The target was a MucR family transcriptional regulator from Desulfovibrio.

Target sequence: MDDYLKEALEIARAQAGVRVMTEDQIATFIQKLAQSIRSVAEGEVSFDGDSAELVEEARKSIKEKSVTCLECGKTFKILTKRHLAGHGLDMASYKEKWGLKKDVPLVCKSLQRERRRKMKDMRLWEKRRKAK

Starting antibody Fv, with heavy and light chains each numbered sequentially: VH: EVQLQESGPSLVKPSQTLSLTCSVTGDSITSQGWSWIRKFPGNKLEYMGYITKDGGASYHPSLKSRISITRDTSKNQHYLQLSSVTTEDTATYYCANIDLDYWGEGTLVTVSA VL: DIVLTQSPATLSVTPGDSVSLSCRASQSVDKLLHWYQQKSHESPRLLIKYADTLESGIPSRFSGSGSGTDFTLSINSVETEDFGMYFCQQIEEDPDTFGGGTKLEIK

In silico complex, binder last:
């Protein structure tokens, strides 16, 4: 077995609990990862292209009614600091590990929209009060 | 199905160390974090602390000088030790997962001379 | 520490009554408040997460509401199996804290 493929399989195994991928998607992930490891080892390519795909997969963990913890696959409406602490992480280190932006709320999309709507209504109320 | 069971002595003398075991079945203790909670007479609940899936522990500040949470992954058990106990440590002790959606049956520990 | 104050301390009702239990936080906990039920000689059982999200397997007669500092657990048409202790828990700020509980008992 190709040494780079072995390393890719070990990284894929370490991702236990990730269940958003079909068999074909998993196979593609392993092959891309092995090629990226080979390219880095041989000095031909930077790692940045595959980072964009991992960031997109991490963003898919935040869904309409749930947020999936990428460490364990468990689903929540709000991914809390206590749950992440069980993995030895905080909000910032979890987002950094999985390539999420610092300002991304770890909250399902429906609750994010509810929070944004409440903030918009509060700003409109404040504008009316000031304008009077 | 994840199940948790507390075990240990039901009577401990003041100044001794309270030692309890949580046995987990149905899942590996390396799959998530695990908690200890106690309920005092009068129904007051206190979150005592947790151990991470990697074995790191964190404790309630009021207990930090007296508490230790450890584990043995080969036995699939995690442990609570509380040193220098007084009668005020009399409580029912529960183990649970970090998210508190699975609880053990609880074990009453009485601290009495 | 965030103090959670539950009221009333005891609520005496007849099966079939609808009831509401209050939990008030000393500072905002947003929606990071859970509700637990504990019957005699049993362990606490998670009922509601995030103030209003019913846990899987919990009967629909239970509901929760609130955000910030004021929270309510409602039981529509109390059944005999519902008698026991009810606790709220905040998970906004370490250390986690619990309310003092409300005892729901038969009148």
């Amino acid at each position: 077995m190709d040494d780079y493929l072995k390393e890719a399989l070990e990284i894929a195994r370490a991702q236990a609990g990730v269940r958003v991928m079909t068999e074909d998607q998993i196979a593609t992930f392993i092959q891309k990862l092995a090629q990226s490891i080979r390219s880095v080892a041989e000095g031909e390519v930077s790692f940045d292209g595959d980072s964009a795909e991992l960031v997109e997969e991490a963003r898919k963990s935040i869904k309409e009614k749930s947020v999936t913890c990428l460490e364990c696959g468990k689903t929540f409406k709000i991914l809390t600091k206590r749950h992440l602490a069980g993995h030895g992480l905080d909000m910032a280190s979890y987002k950094e590990k999985w390539g999420l932006k610092k300002d991304v709320p770890l909250v399902c999309k429906s609750l994010q929209r509810e929070r944004r709507r409440k903030m918009k209504d509060m700003r409109l109320w404040e504008k009316r009060r000031k304008a009077k | 199905e994840v199940q948790l069971q507390e075990s240990g002595p039901s009577l401990v003398k003041p100044s001794q160390t309270l030692s309890l075991t949580c046995s987990v079945t149905g899942d590996s203790i390396t799959s998530q974090g695990w908690s200890w909670i106690r309920k005092f007479p009068g129904n007051k609940l206190e979150y005592m602390g947790y151990i991470t899936k990697d074995g790191g522990a964190s404790y309630h500040p009021s207990l930090k000088s007296r508490i230790s949470i450890t584990r043995d992954t080969s036995k699939n058990q995690h442990y609570l030790q509380l040193s220098s106990v007084t009668t005020e440590d009399t409580a029912t002790y529960y183990c649970a997962n970090i998210d508190l959606d699975y609880w053990g049956e609880g074990t009453l520990v009485t601290v009495s001379a | 520490d965030i103090v959670l104050t539950q009221s009333p301390a005891t609520l005496s009702v007849t099966p079939g009554d609808s009831v509401s239990l209050s939990c008030r936080a000393s500072q905002s906990v947003d929606k990071l408040l859970h509700w637990y039920q504990q019957k005699s000689h049993e362990s606490p059982r998670l009922l509601i997460k995030y103030a209003d999200t019913l846990e899987s397997g919990i009967p629909s007669r239970f509901s929760g509401s609130g955000s910030g500092t004021d929270f309510t657990l409602s039981i529509n048409s109390v059944e005999t199996e519902d008698f026991g202790m009810y606790f709220c828990q905040q998970i906004e700020e370490d250390p986690d804290t619990f309310g003092g509980g409300t005892k729901l008992e038969i009148k």

All structures and binding outcomes here were computed rather than measured.

## Trial 1: heavy D99V

With heavy D99V in the sequence, predicted affinity was far lower. In CDR-H3, the aspartate had formed a salt bridge with target K74, hydrogen-bonded to H83 and rested against F76 and H83. Valine can make neither polar bond, which probably explained the loss, although the variant could not be placed reliably on the target.

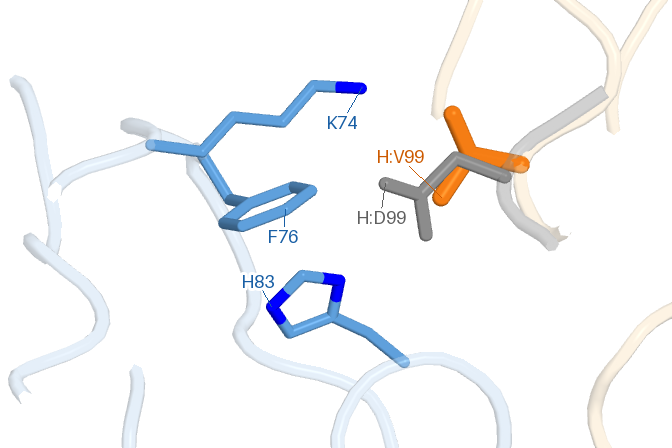
Heavy D99V laid onto the earlier pose beside target K74, F76 and H83, with the old side chain gray, the new one orange and target residues blue. Throughout, dashed lines are the polar contacts of just the one model drawn; the text goes by what most predictions agree on, which may be fewer bonds.

## Trial 2: light Y50I

Carrying light Y50I, the binder was predicted to bind more readily, and it became the working design. The CDR-L2 tyrosine had lain along target F76, K77 and I78, hydrogen-bonding to the I78 backbone. Isoleucine kept contact with K77 and I78 but gave up that bond, and light T53 lost its own to K77. A compact hydrophobic side chain may have fitted better, but the contacts alone did not explain the gain.

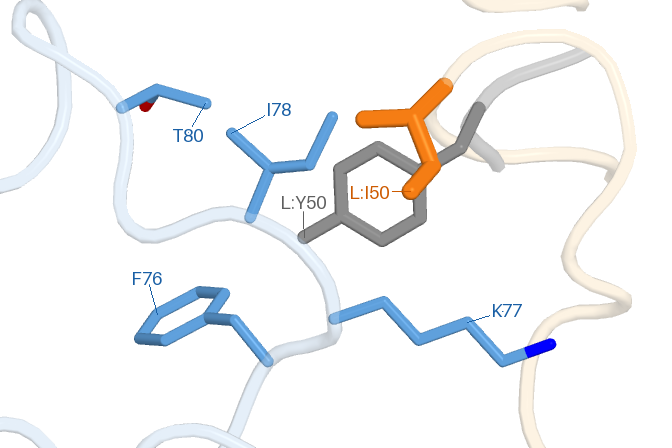
Light Y50I beside target F76, K77, I78 and T80.

## Trial 3: heavy K53L and D54L

Together, heavy K53L and D54L appeared to impair modelled binding severely. In CDR-H2, K53 had made a salt bridge with target E71, a backbone hydrogen bond with G86 and a hydrogen bond with H87, which D54 only grazed. No dependable complex emerged with the leucines. Losing the lysine was the likelier cause, but the replacements were not tested separately.

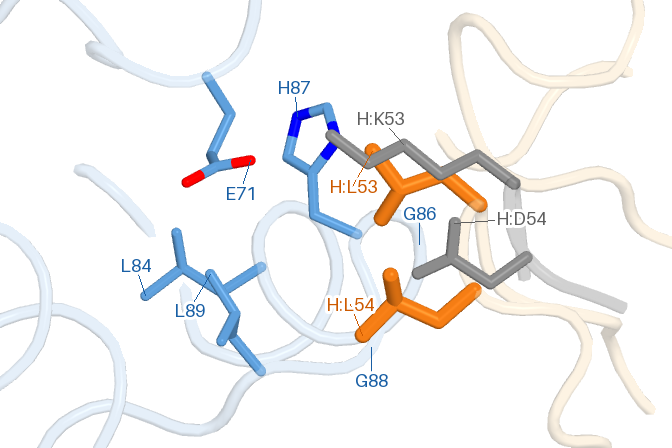
Heavy K53L and D54L laid onto the earlier pose near target E71, G86 and H87.

## Trial 4: heavy T52S and light I91E

Heavy T52S with light I91E was expected to strengthen the complex, and both entered the working design. In CDR-L3, isoleucine had simply leaned on target T80. Glutamate kept that contact, hydrogen-bonded to T80 and formed a salt bridge with R82, which heavy L100 now also touched. In CDR-H2, serine sat against target G86, where threonine had most recently met G88. Pairing an acid with the arginine was a plausible source of the gain, though neither replacement was isolated.

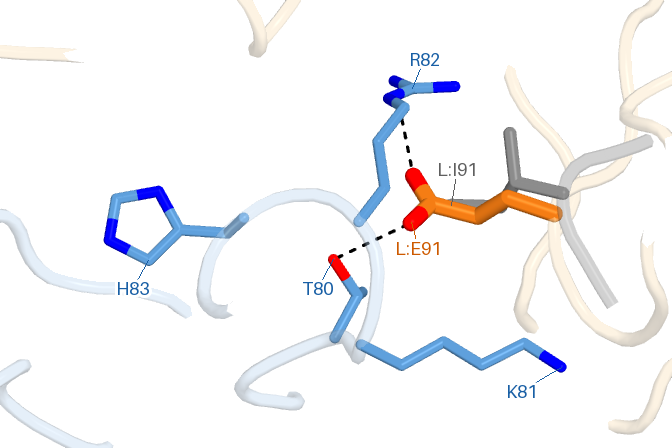
Light I91E beside target T80, K81, R82 and H83.

## Trial 5: heavy S52T and light K31Y

Once heavy S52T and light K31Y were in place, predicted affinity was about the same, and neither was kept. Threonine met target G86 just as serine had. In CDR-L1, tyrosine preserved the lysine's contact with target L111 and added a hydrogen bond to K118. Gains and losses around target K81 and R82 may have offset one another.

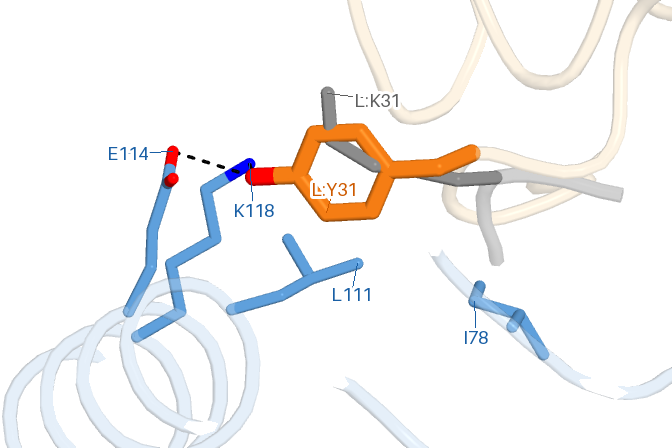
Light K31Y near target L111, E114 and K118.

## Trial 6: heavy D54N and light K31E

With heavy D54N and light K31E, the binder was predicted to engage the target more readily, and both joined the working design. Where aspartate had only brushed target H87 and G88, asparagine, whose amide can donate hydrogen bonds, bonded to the H87 backbone. Glutamate stayed against target L111 and formed a salt bridge with R115, though light D30 lost its own. The new hydrogen bond or the removal of a positive charge near R115 could have helped.

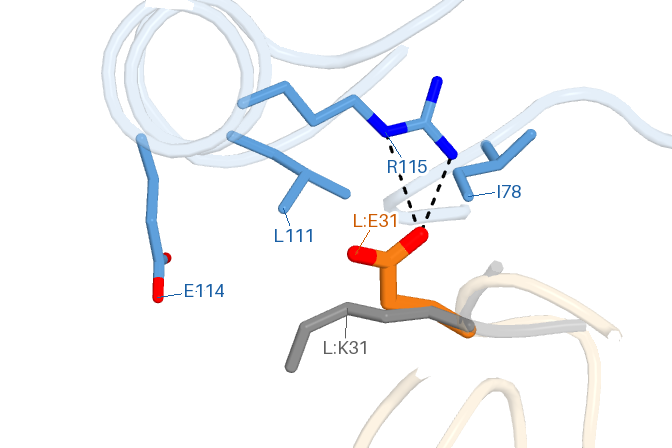
Light K31E near target L111, E114 and R115.

## Trial 7: light E31M

Light E31M appeared to have little effect on modelled binding and was not retained. Methionine still touched target L111 but could not pair with R115, and light S67 lost a hydrogen bond to K118. Light D30 resumed its salt bridge with R115, suggesting that either neighboring acid could serve.

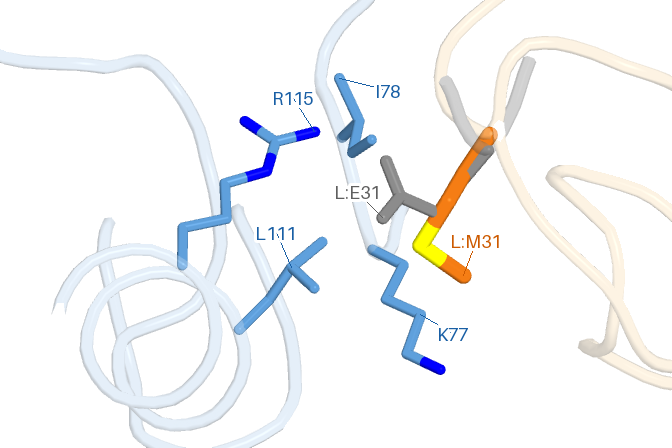
Light E31M near target I78, L111 and R115.

## Trial 8: heavy S52A and D99P

Heavy S52A with D99P was expected to weaken the complex greatly, so the working design stood. Alanine removed a hydroxyl beside target G86. Proline removed the acid that held K74 and H83, and it also restricts the loop backbone. The variant's placement was too uncertain to interpret, but trial 1 made position 99 the stronger suspect.

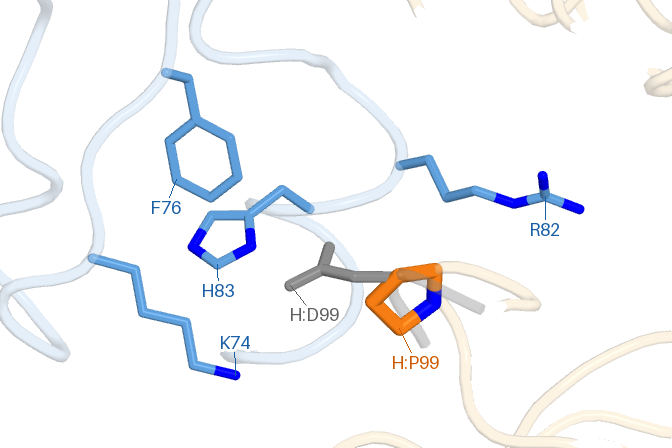
Heavy D99P near target K74, F76, R82 and H83.

## Trial 9: light E31Y

With light E31Y in the sequence, predicted affinity hardly moved, and glutamate stayed. Tyrosine kept the contact with target L111 and traded the R115 salt bridge for hydrogen bonds to E114 and K118. Light D30 again took over R115, which may have explained the tolerance.

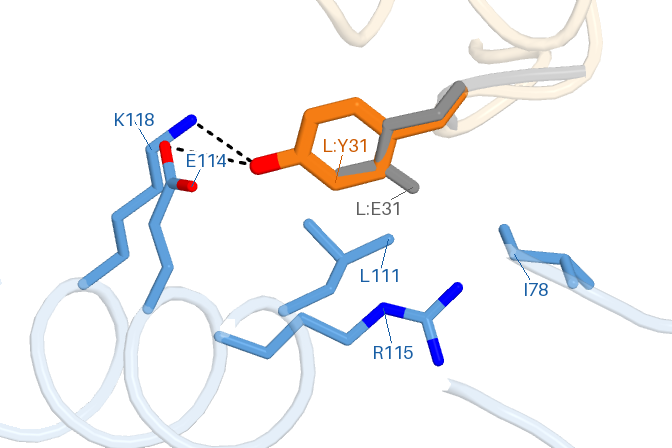
Light E31Y near target L111, E114, R115 and K118.

## Trial 10: heavy N54Y and light L32R

Bearing heavy N54Y and light L32R, the binder was predicted to bind less readily, and both were dropped. Tyrosine lay against target H87 without the asparagine's backbone hydrogen bond. In CDR-L1, arginine kept the leucine's contact with target I78 but brought a positive charge close to R115. The lost bond, the repulsion or both could have been responsible.

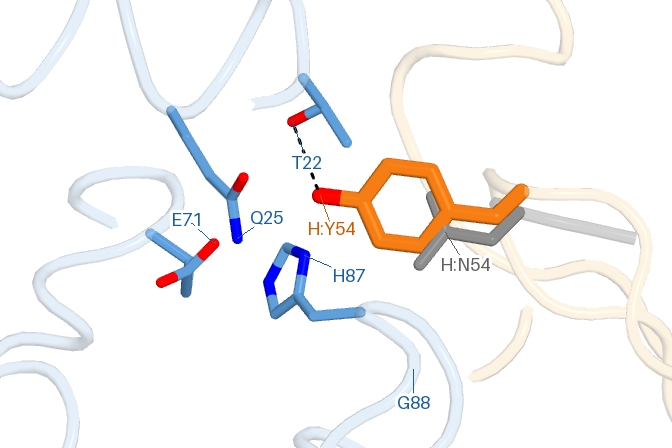
Heavy N54Y near target E71, H87 and G88.

## Trial 11: heavy D99N

Heavy D99N appeared to impair modelled binding and was set aside. Asparagine, similar in shape to aspartate but neutral, kept the hydrogen bond to target H83 while losing the K74 salt bridge and the packing against F76 and H83. The penalty was milder than with valine, suggesting that both charge and hydrogen bonding mattered.

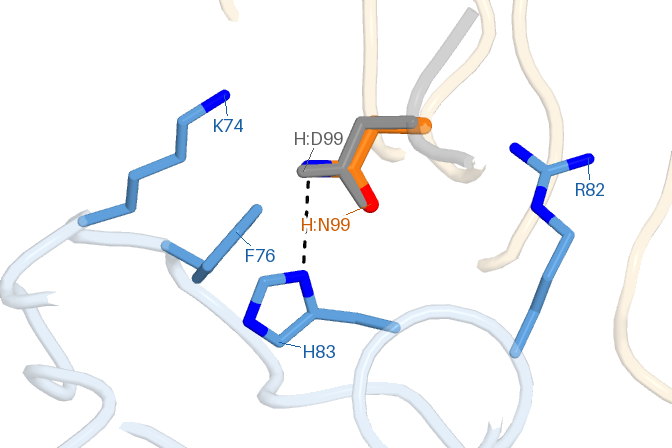
Heavy D99N near target K74, F76, R82 and H83.

## Trial 12: light E93D

Light E93D was expected to leave the complex essentially unchanged and was not adopted. Both acids only skimmed target K81 from CDR-L3, so shortening the side chain probably had little to disturb.

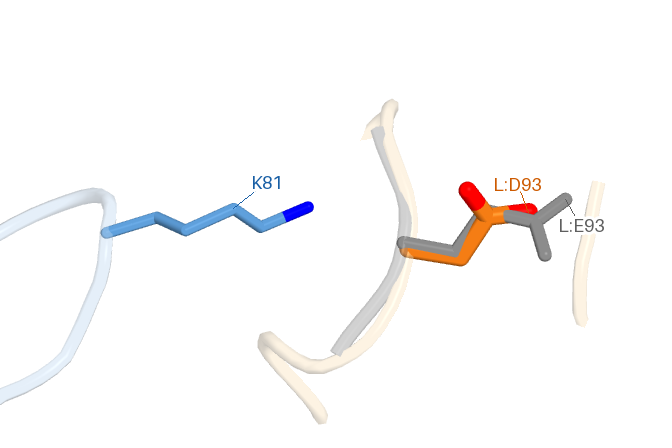
Light E93D near target K81.

## Trial 13: heavy D99N and D101N

Once heavy D99N and D101N were both present, predicted affinity fell far below that of the working design. N99 again kept only its hydrogen bond to target H83, while N101, also in CDR-H3, lost the aspartate's salt bridge to K74 and found no lasting partner. The drop exceeded that for D99N alone, implying that the second acid mattered too, at least once the first was gone.

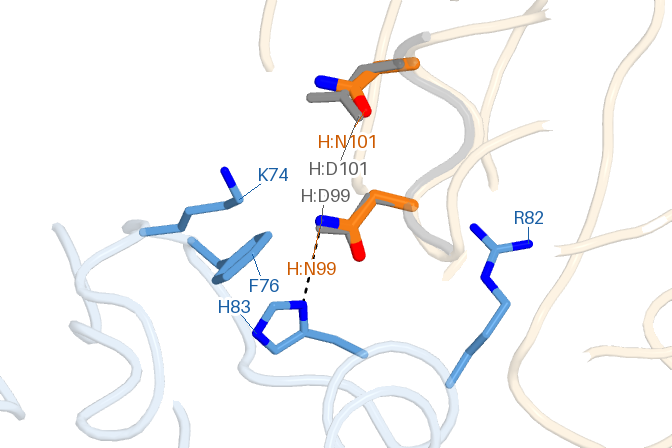
Heavy D99N and D101N near target K74, F76 and H83.

## Trial 14: heavy S31N and light Q89H

With heavy S31N and light Q89H, the binder was predicted to bind much as before, and neither was kept. Before and after, heavy position 31 in CDR-H1 made only glancing contact with target H87, as did light position 89 in CDR-L3 with R82. Light E91 lost some packing against R82 at no evident cost.

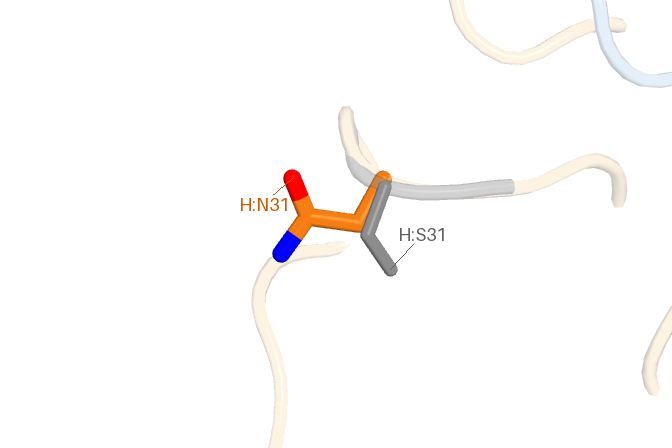
Heavy S31N, with no target residue close enough to be drawn.

## Trial 15: light D94Y

Light D94Y appeared to make little difference to modelled binding, and aspartate stayed. The CDR-L3 salt bridge to target K81 disappeared, and tyrosine made no consistent contact. Light Q89 gained a hydrogen bond to R82, so the bridge was either dispensable or compensated.

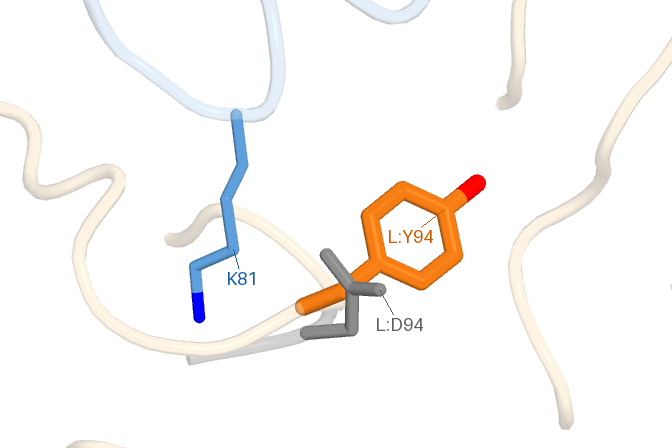
Light D94Y near target K81.

## Trial 16: heavy D99P

Heavy D99P alone was expected to weaken the complex severely and was discarded. Without the aspartate that had gripped target K74, F76 and H83, the binder again could not be positioned reliably. Proline was therefore enough to account for the result of trial 8.

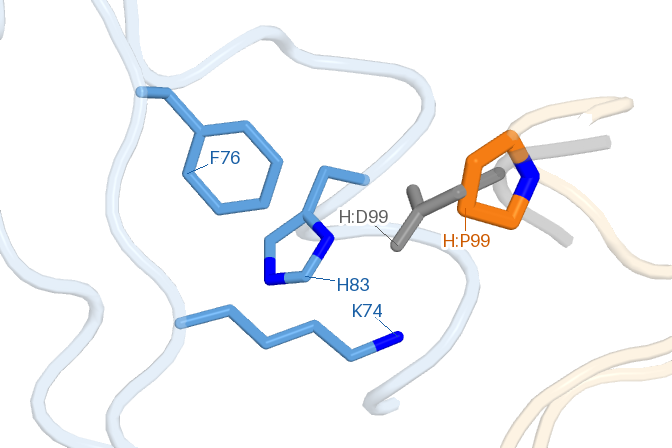
Heavy D99P near target K74, F76 and H83.

## The final design

The best design overall came from trial 6 and carried heavy T52S and D54N with light K31E, Y50I and I91E. Its interface was modelled with confidence, and it was predicted to bind far better than the starting antibody.

Final sequence: VH: EVQLQESGPSLVKPSQTLSLTCSVTGDSITSQGWSWIRKFPGNKLEYMGYISKNGGASYHPSLKSRISITRDTSKNQHYLQLSSVTTEDTATYYCANIDLDYWGEGTLVTVSA VL: DIVLTQSPATLSVTPGDSVSLSCRASQSVDELLHWYQQKSHESPRLLIKIADTLESGIPSRFSGSGSGTDFTLSINSVETEDFGMYFCQQEEEDPDTFGGGTKLEIK

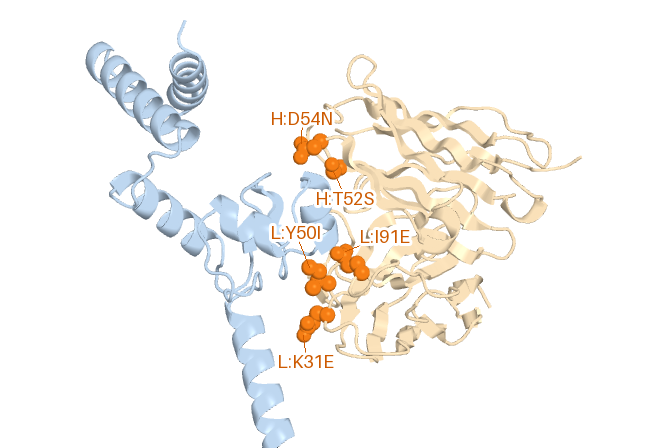
The final complex, with the target pale blue, the binder pale orange and side chains that differ from the start as orange spheres.

## What the target wanted

The predictions favored acids facing this largely basic surface. The clearest need was aspartate at heavy 99, against target K74, F76 and H83, supported by heavy D101. Light E91 and D96 paired with target R82, while heavy I98 and L100 lay against it. Hydrophobic light I50 and L32 covered target I78, and isoleucine was preferred to tyrosine at light 50.

Around target E71, G86 and H87, the favored CDR-H2 had a small residue at heavy 52, lysine at 53 and a hydrogen-bonding asparagine at 54, although their separate contributions remained uncertain. Light 31 accepted glutamate, methionine or tyrosine, with light D30 available to pair with target R115. Light 93 and 94 also tolerated the replacements tried.

Above all, the predictions argued against neutralizing the acids at target K74. Less certainly, because the replacements came in pairs, they disfavored hydrophobic or aromatic residues at heavy 53 and 54, and a positive charge at light 32 beside target R115.